Engineer: One lysine on our target, an ASCH domain-containing protein from Bacillota, sits ringed by aspartates from the starting nanobody.

Target: MKALNFYSTVYQANLLAAEKRCTIRLGDKRDKYREGDLVWVTYGNRFEPRQKLFTAVIDRVVVKPLGQLTAAELAAEDPNLKSPGELAGFLERIYDRPVSLDETVSAVFFSRVLE

Starting nanobody: EVQLVESGGGVVQPGRSLRLSCAASGFTISSYYMHWVRQAPGKGLEWIGNIDKDGYTRYNPSLKSLVTISRDDSTNTLYLQMNSLRAEDTAIYYCAREDPDDLGYGDVWGGLDYWGKGTLVTVSS

Backbone model:
């Protein structure tokens, strides 16, 4: 079973409320995440216990430059994200590397399925 | 296609040892972080430990003295050695892959992106 894992307690609440229904990844991820894939959505720190929240289906994968992400795409990742520049800034801090608006990203959309 | 197949589960007596295997296909296990995770009946997922690309292992501190993770790169197989088994070790045991290079906003360290079906270990007299 393929899984999407998320770290922050804020994301757990957003995932359960269906407010977070997209994960934005660096690079072209169309080979890894494919429409119709069933995935577990999990929550937890890398080296700590994890919680399976639900099963989801990959609805679509949109590949584009980071600066071309729409407000709707950003909000699907995190309702508090307001701009591509804000997302780039977070990614630079998280991964301690430059992230430009020209960098290719994948917006991976998913929806909860009944189990 | 990426697949993980756990094996070696079954019914064992308390105090015995057991080695679980995880056969990987569709990728080279030494190119990823590989993890063991278990789920006891009615409980959440419990992380057991991992092995990184260089062979360095990390363990859940509560299990560190009871388990050993290794891999055989020539057979593309991950192992979990469990010793001094107790009834509370009864669980479904999963192997899982972590891609440390799949970087996302909400997933700082790539997450466990592929899981096996699990193998059941029952510790009972």
């Amino acid at each position: 079973m393929k899984a999407l894992n998320f770290y922050s307690t804020v994301y757990q609440a957003n995932l359960l409320a269906a407010e977070k229904r997209c994960t934005i990844r660096l690079g072209d991820k169309r080979d890894k995440y494919r429409e119709g894939d069933l995935v577990w959505v999990t929550y937890g720190n890398r080296f700590e216990p994890r919680q399976k929240l639900f099963t989801a289906v990959i609805d679509r994968v949109v590949v584009k430059p980071l600066g071309q992400l729409t407000a709707a795409e950003l909000a699907a990742e995190d309702p508090n994200l307001k701009s591509p520049g804000e997302l780039a800034g977070f990614l630079e801090r998280i991964y301690d590397r430059p992230v430009s608006l020209d960098e290719t990203v994948s917006a991976v959309f998913f929806s909860r399925v009944l189990e | 296609e990426v697949q993980l197949v756990e094996s070696g589960g079954g019914v064992v007596q308390p105090g015995r040892s057991l080695r679980l295997s995880c056969a990987a296909s569709g990728f080279t296990i030494s190119s990823y972080y590989m993890h063991w995770v278990r789920q006891a009946p009615g409980k959440g997922l419990e992380w057991i430990g991992n092995i990184d690309k260089d062979g360095y292992t990390r363990y859940n501190p509560s299990l560190k003295s009871l388990v050993t993770i290794s891999r055989d790169d020539s057979t593309n197989t991950l192992y979990l050695q469990m010793n001094s088994l107790r009834a509370e070790d009864t669980a479904i045991y999963y192997c899982a892959r972590e891609d440390p290079d799949d970087l996302g906003y909400g997933d700082v360290w790539g997450g466990l992106d592929y899981w096996g079906k699990g193998t059941l270990v029952t510790v009972s007299s």

Analyst: That is K32, numbering each chain sequentially rather than by an antibody scheme. All structures and effects on binding here are computed predictions, not measurements.

Engineer: The binder's D113, in CDR3, rests against K32, forms a salt bridge with it and hydrogen-bonds backbone to backbone with target A3. What does D113->A do?

Analyst: It gives a predicted loss. The binder has no reliable placement, so I can only infer that alanine is too short to engage K32.

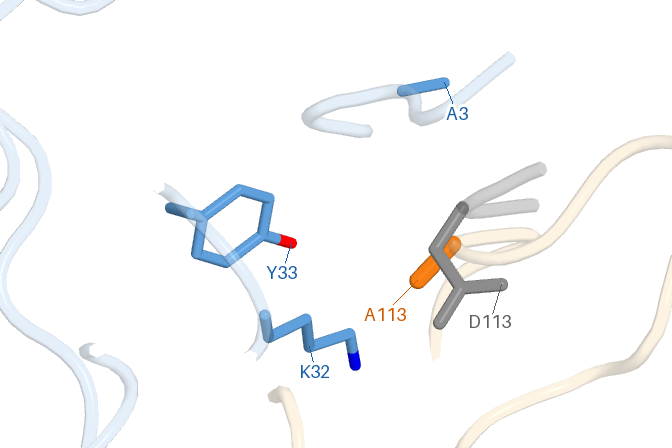
D113->A beside target A3, K32 and Y33, with the old side chain gray, the new one orange and target residues blue. Here and below, any dashes link polar atoms that lie close in one sampled model; a bond that most other predictions lack is treated as absent in the text.

Engineer: Also in CDR3, D107 pairs with target R25, and its backbone bonds to Y95. What about D107->T?

Analyst: Predicted binding is about level, so the start remains the current lead. Threonine keeps the Y95 bond but gives up R25, suggesting this salt bridge is dispensable.

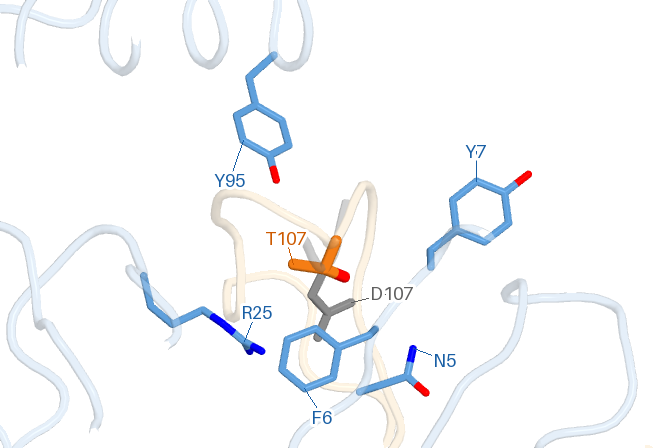
D107->T near target Y7, R25 and Y95.

Engineer: G104, in the same loop, bonds through its backbone to target Y95. How does G104->Y fare?

Analyst: A loss is predicted, with no dependable bound arrangement. The loop may need glycine's small size or backbone freedom.

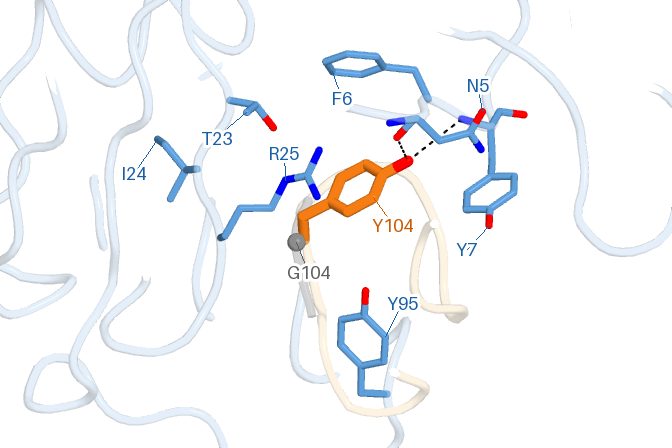
G104->Y among target I24, R25 and Y95.

Engineer: And D113->F, replacing the aspartate that meets target K32 and A3?

Analyst: That is a predicted gain, and the design becomes the current lead. Phenylalanine keeps the A3 backbone bond and lies against target K2, L4, K32 and Y33. Lysines have long hydrocarbon stems, so a ring can probably repay the lost salt bridge with packing that alanine cannot supply.

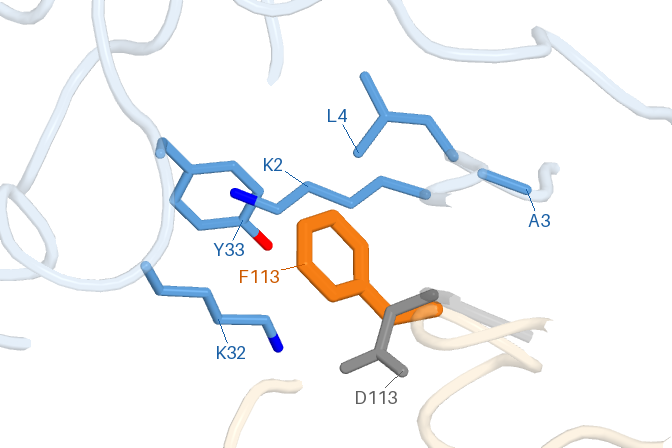
D113->F with target K2, A3, L4, K32 and Y33.

Engineer: In CDR2, R58 leans on target F47. What follows from R58->Y?

Analyst: The result is a predicted loss. Tyrosine finds no lasting contact with the target, perhaps because reaching F47 takes arginine's long, flexible chain.

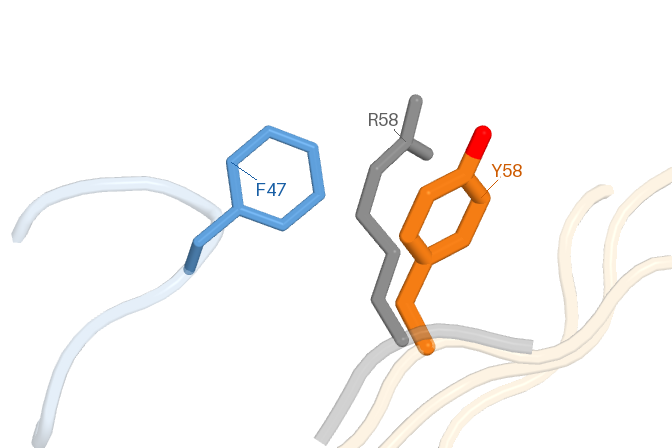
R58->Y beside target F47.

Engineer: CDR3's D102 forms salt bridges with target R25, K29 and K32, and hydrogen-bonds to Y33. What happens with D102->V?

Analyst: A large predicted loss follows, and the binder's position becomes uncertain. Valine offers neither charge nor side-chain hydrogen bonds, which likely leaves this basic cluster without its central partner.

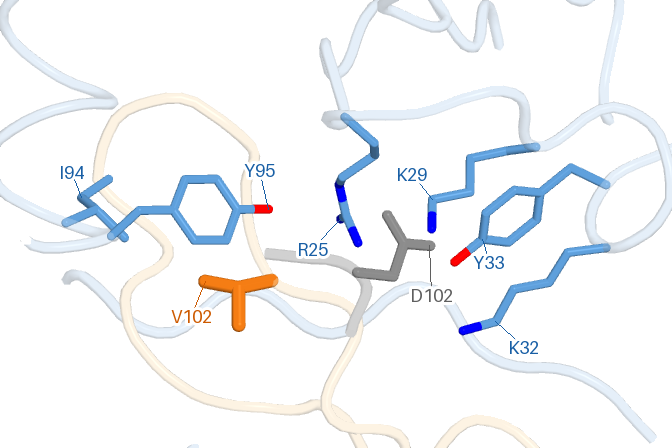
D102->V amid target R25, K29, K32 and Y33.

Engineer: The binder's V108 touches target Y7 and I94. Does V108->Y change anything?

Analyst: Predicted binding hardly moves, and valine stays. Tyrosine touches the same residues, so there seems to be room for a ring but little reward.

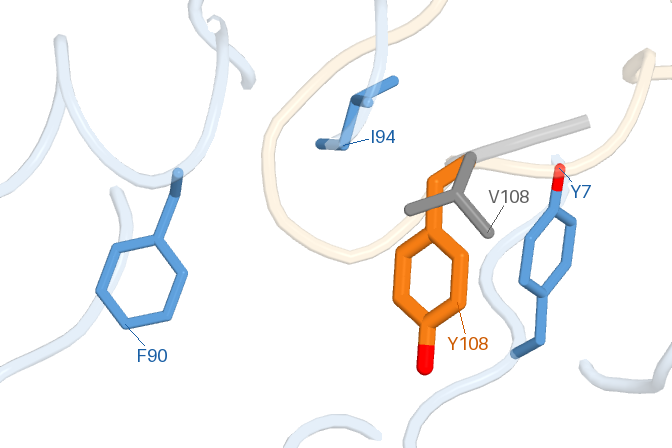
V108->Y near target Y7, F90 and I94.

Engineer: L103 in CDR3 lies against target I94 and Y95, with its backbone bonded to Y95. How about L103->K?

Analyst: This mutation brings a predicted gain and joins F113 in the current lead. Lysine preserves those contacts and adds a hydrogen bond to the I94 backbone. Its stem plausibly stands in for leucine while its amine supplies the extra bond.

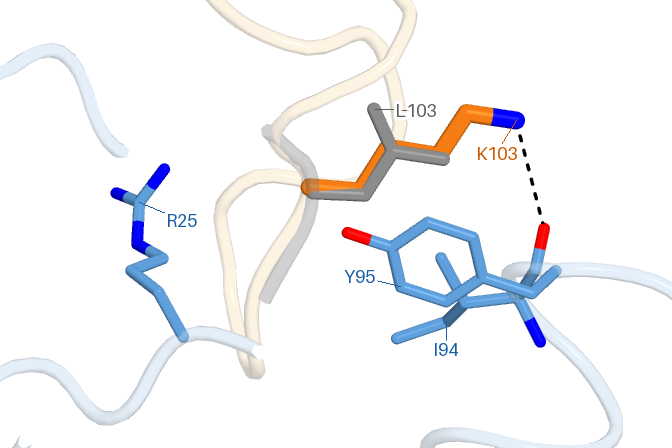
L103->K alongside target R25, I94 and Y95.

Engineer: At the end of CDR3, Y114 rests on target K2 and K32. What comes of Y114->T?

Analyst: The predicted loss is large. No trustworthy arrangement emerges, but threonine presumably cannot cover the lysine stems as a broad ring does.

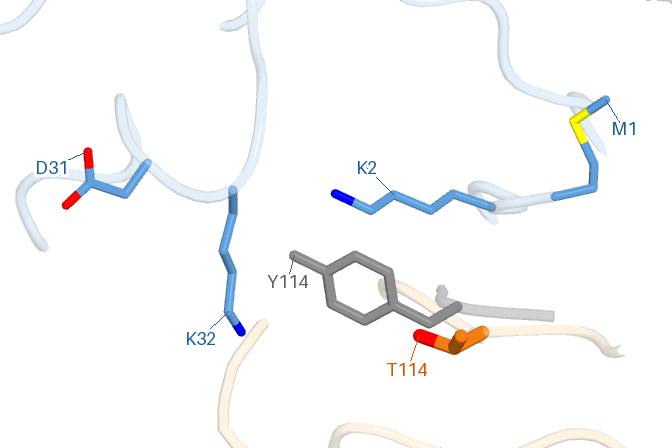
Y114->T by target M1, K2, D31 and K32.

Engineer: The binder's G106 pairs its backbone with that of target Y7. Where does G106->Y leave us?

Analyst: With a predicted gain, carried into the current lead beside K103 and F113. Tyrosine retains the backbone bond, settles against target S8, Y11 and D78, and hydrogen-bonds to D78. The binder's neighboring Y105 gives up its own D78 bond and its L87 contact, apparently a worthwhile trade.

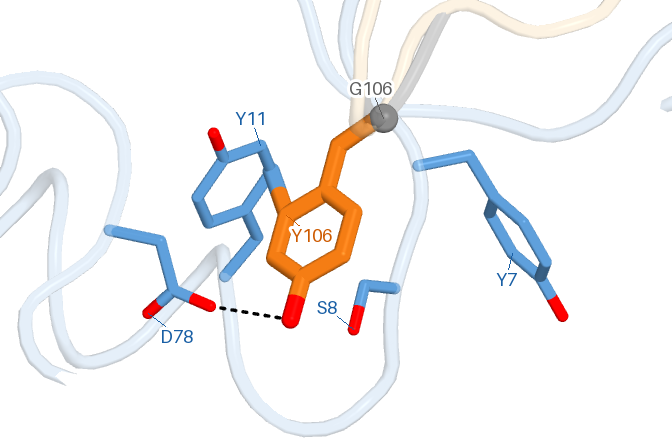
G106->Y with target Y7, S8, Y11 and D78.

Engineer: CDR3's L112 sits against target R50. What is the call on L112->F?

Analyst: It is a large predicted loss. Phenylalanine still meets R50, so the local contact doesn't explain it. Elsewhere, contacts including the binder's D102 salt bridge to target K29 disappear, hinting that the changed shape disturbs the loop.

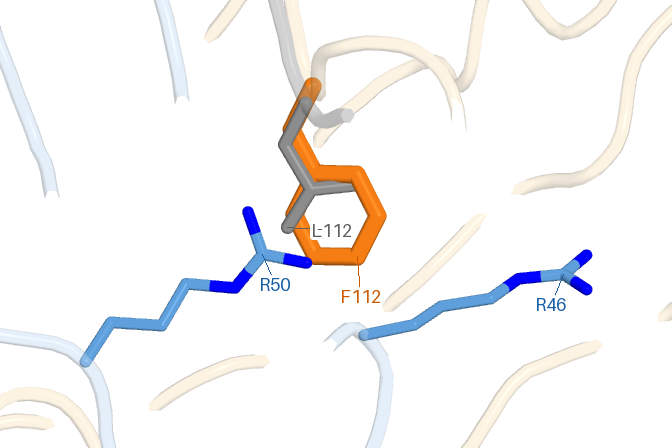
L112->F near target R46 and R50.

Engineer: Take Y106->N, where the binder's tyrosine engages target Y7, S8, Y11 and D78. How does that design compare?

Analyst: It shows a large predicted loss. Asparagine instead touches target F6, Y11 and K20 and bonds to E77, without the Y7 and D78 bonds. A small polar group seems unable to hold the loop where the ring does.

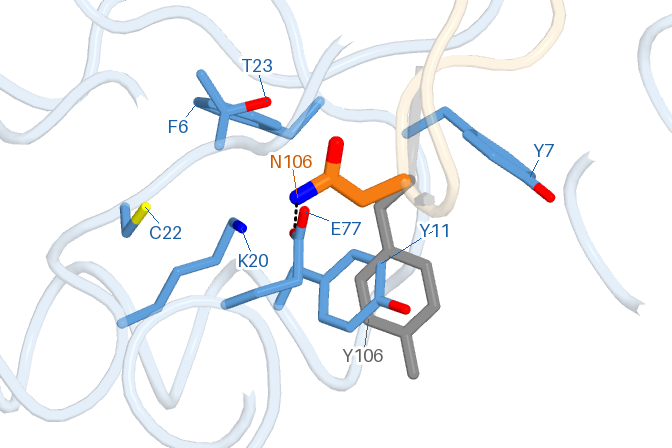
Y106->N among target F6, Y11, K20 and E77.

Engineer: In the current lead, G104 only grazes target I24, R25, F90 and I94. What does G104->F give?

Analyst: A large loss is predicted, and the complex cannot be modelled with confidence. As with tyrosine here, a ring may crowd the target or prevent a turn that glycine allows.

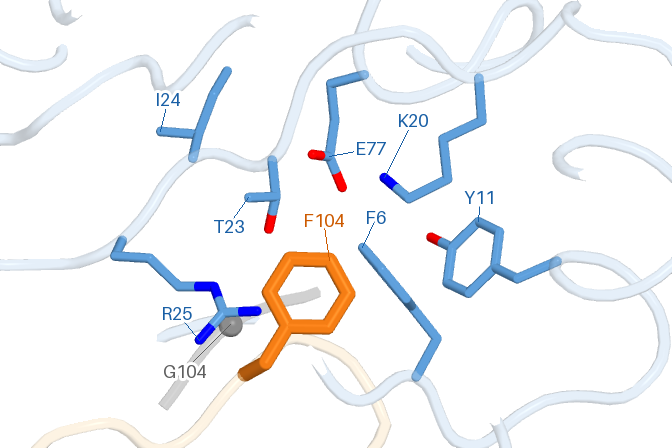
G104->F near target F6, Y11, I24 and R25.

Engineer: The binder's Y105 nestles among target E77, D78, L81 and F90. What about Y105->R?

Analyst: That produces a large predicted loss. The binder shifts, and arginine bonds to the backbone of target Y95 instead. Despite its acids, the original pocket is partly hydrophobic and probably suits a ring better than a charge.

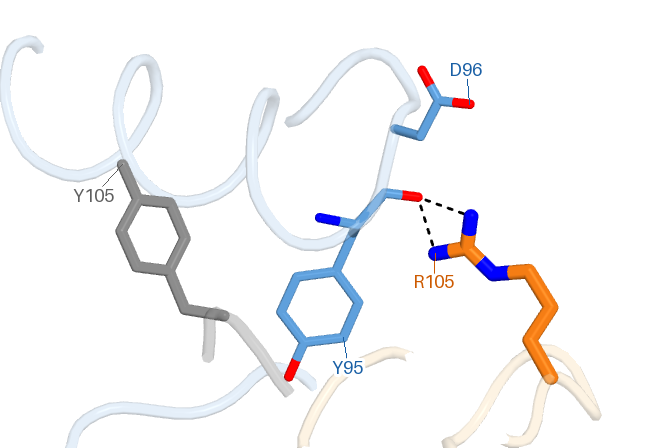
Y105->R by target Y95 and D96, with the old binder overlaid on the new pose.

Engineer: And Y105->S, for the same tyrosine in that pocket?

Analyst: Here too the predicted loss is large. Serine bonds to target E77, and its backbone to Y11, but it no longer reaches L81 or F90. Polar contacts apparently cannot replace the ring's packing.

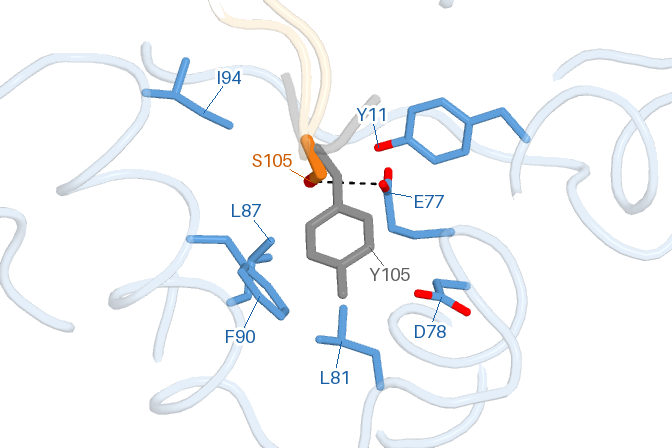
Y105->S amid target Y11, E77, L81 and F90.

Engineer: How does L112->I turn out, given that leucine's contact with target R50?

Analyst: It comes out as a large predicted loss. Isoleucine meets target K2 and Y33 instead, while the binder's D102 loses its salt bridge to K29 and Y106 its backbone bond to Y7. Together with phenylalanine, this suggests leucine's shape matters beyond its hydrophobicity.

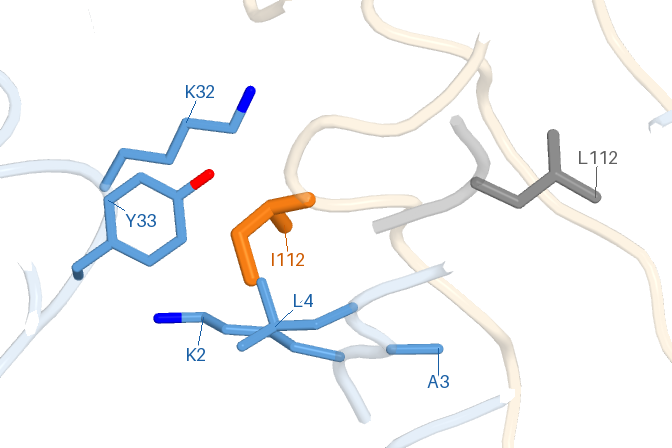
L112->I near target K2 and Y33, with the old binder superimposed on the new pose.

Engineer: Which design is best overall?

Analyst: The one carrying L103->K + G106->Y + D113->F, a large predicted gain over the start with a confidently modelled interface.

Its sequence: EVQLVESGGGVVQPGRSLRLSCAASGFTISSYYMHWVRQAPGKGLEWIGNIDKDGYTRYNPSLKSLVTISRDDSTNTLYLQMNSLRAEDTAIYYCAREDPDDKGYYDVWGGLFYWGKGTLVTVSS

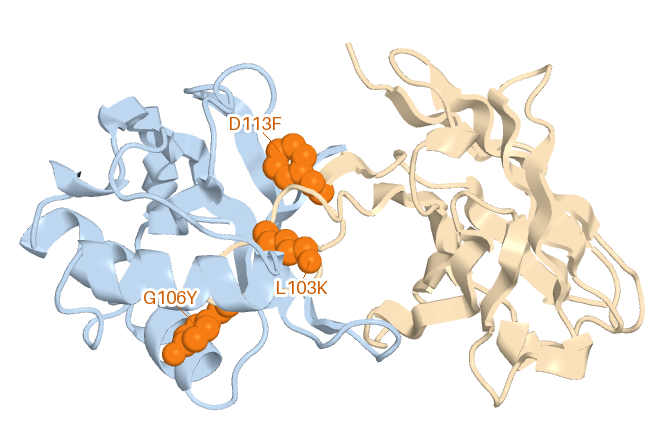
The whole final complex, target pale blue and binder pale orange, with the side chains changed by L103->K + G106->Y + D113->F as orange spheres.

Engineer: What does this target want from a binder?

Analyst: The predictions favor a CDR3 that combines well-placed charge with aromatic packing. On the binder, that means aspartate at 102 for target R25, K29 and K32, tyrosine at 105 for the pocket around L81 and F90, and tyrosine at 106 for Y11 and D78. Rings at 113 and 114 suit target K2 and K32, while lysine at 103 both packs and hydrogen-bonds at I94. The binder's framework adds backbone bonds from L45 to target R50 and from W115 to M1, though no mutation tests them.

They also favor keeping the binder's G104, L112 and R58, while threonine at 107 and tyrosine at 108 are tolerated. They argue against rings at 104, removing the charge at 102, arginine at 105, even conservative swaps at 112, and small side chains at 105, 106, 113 or 114.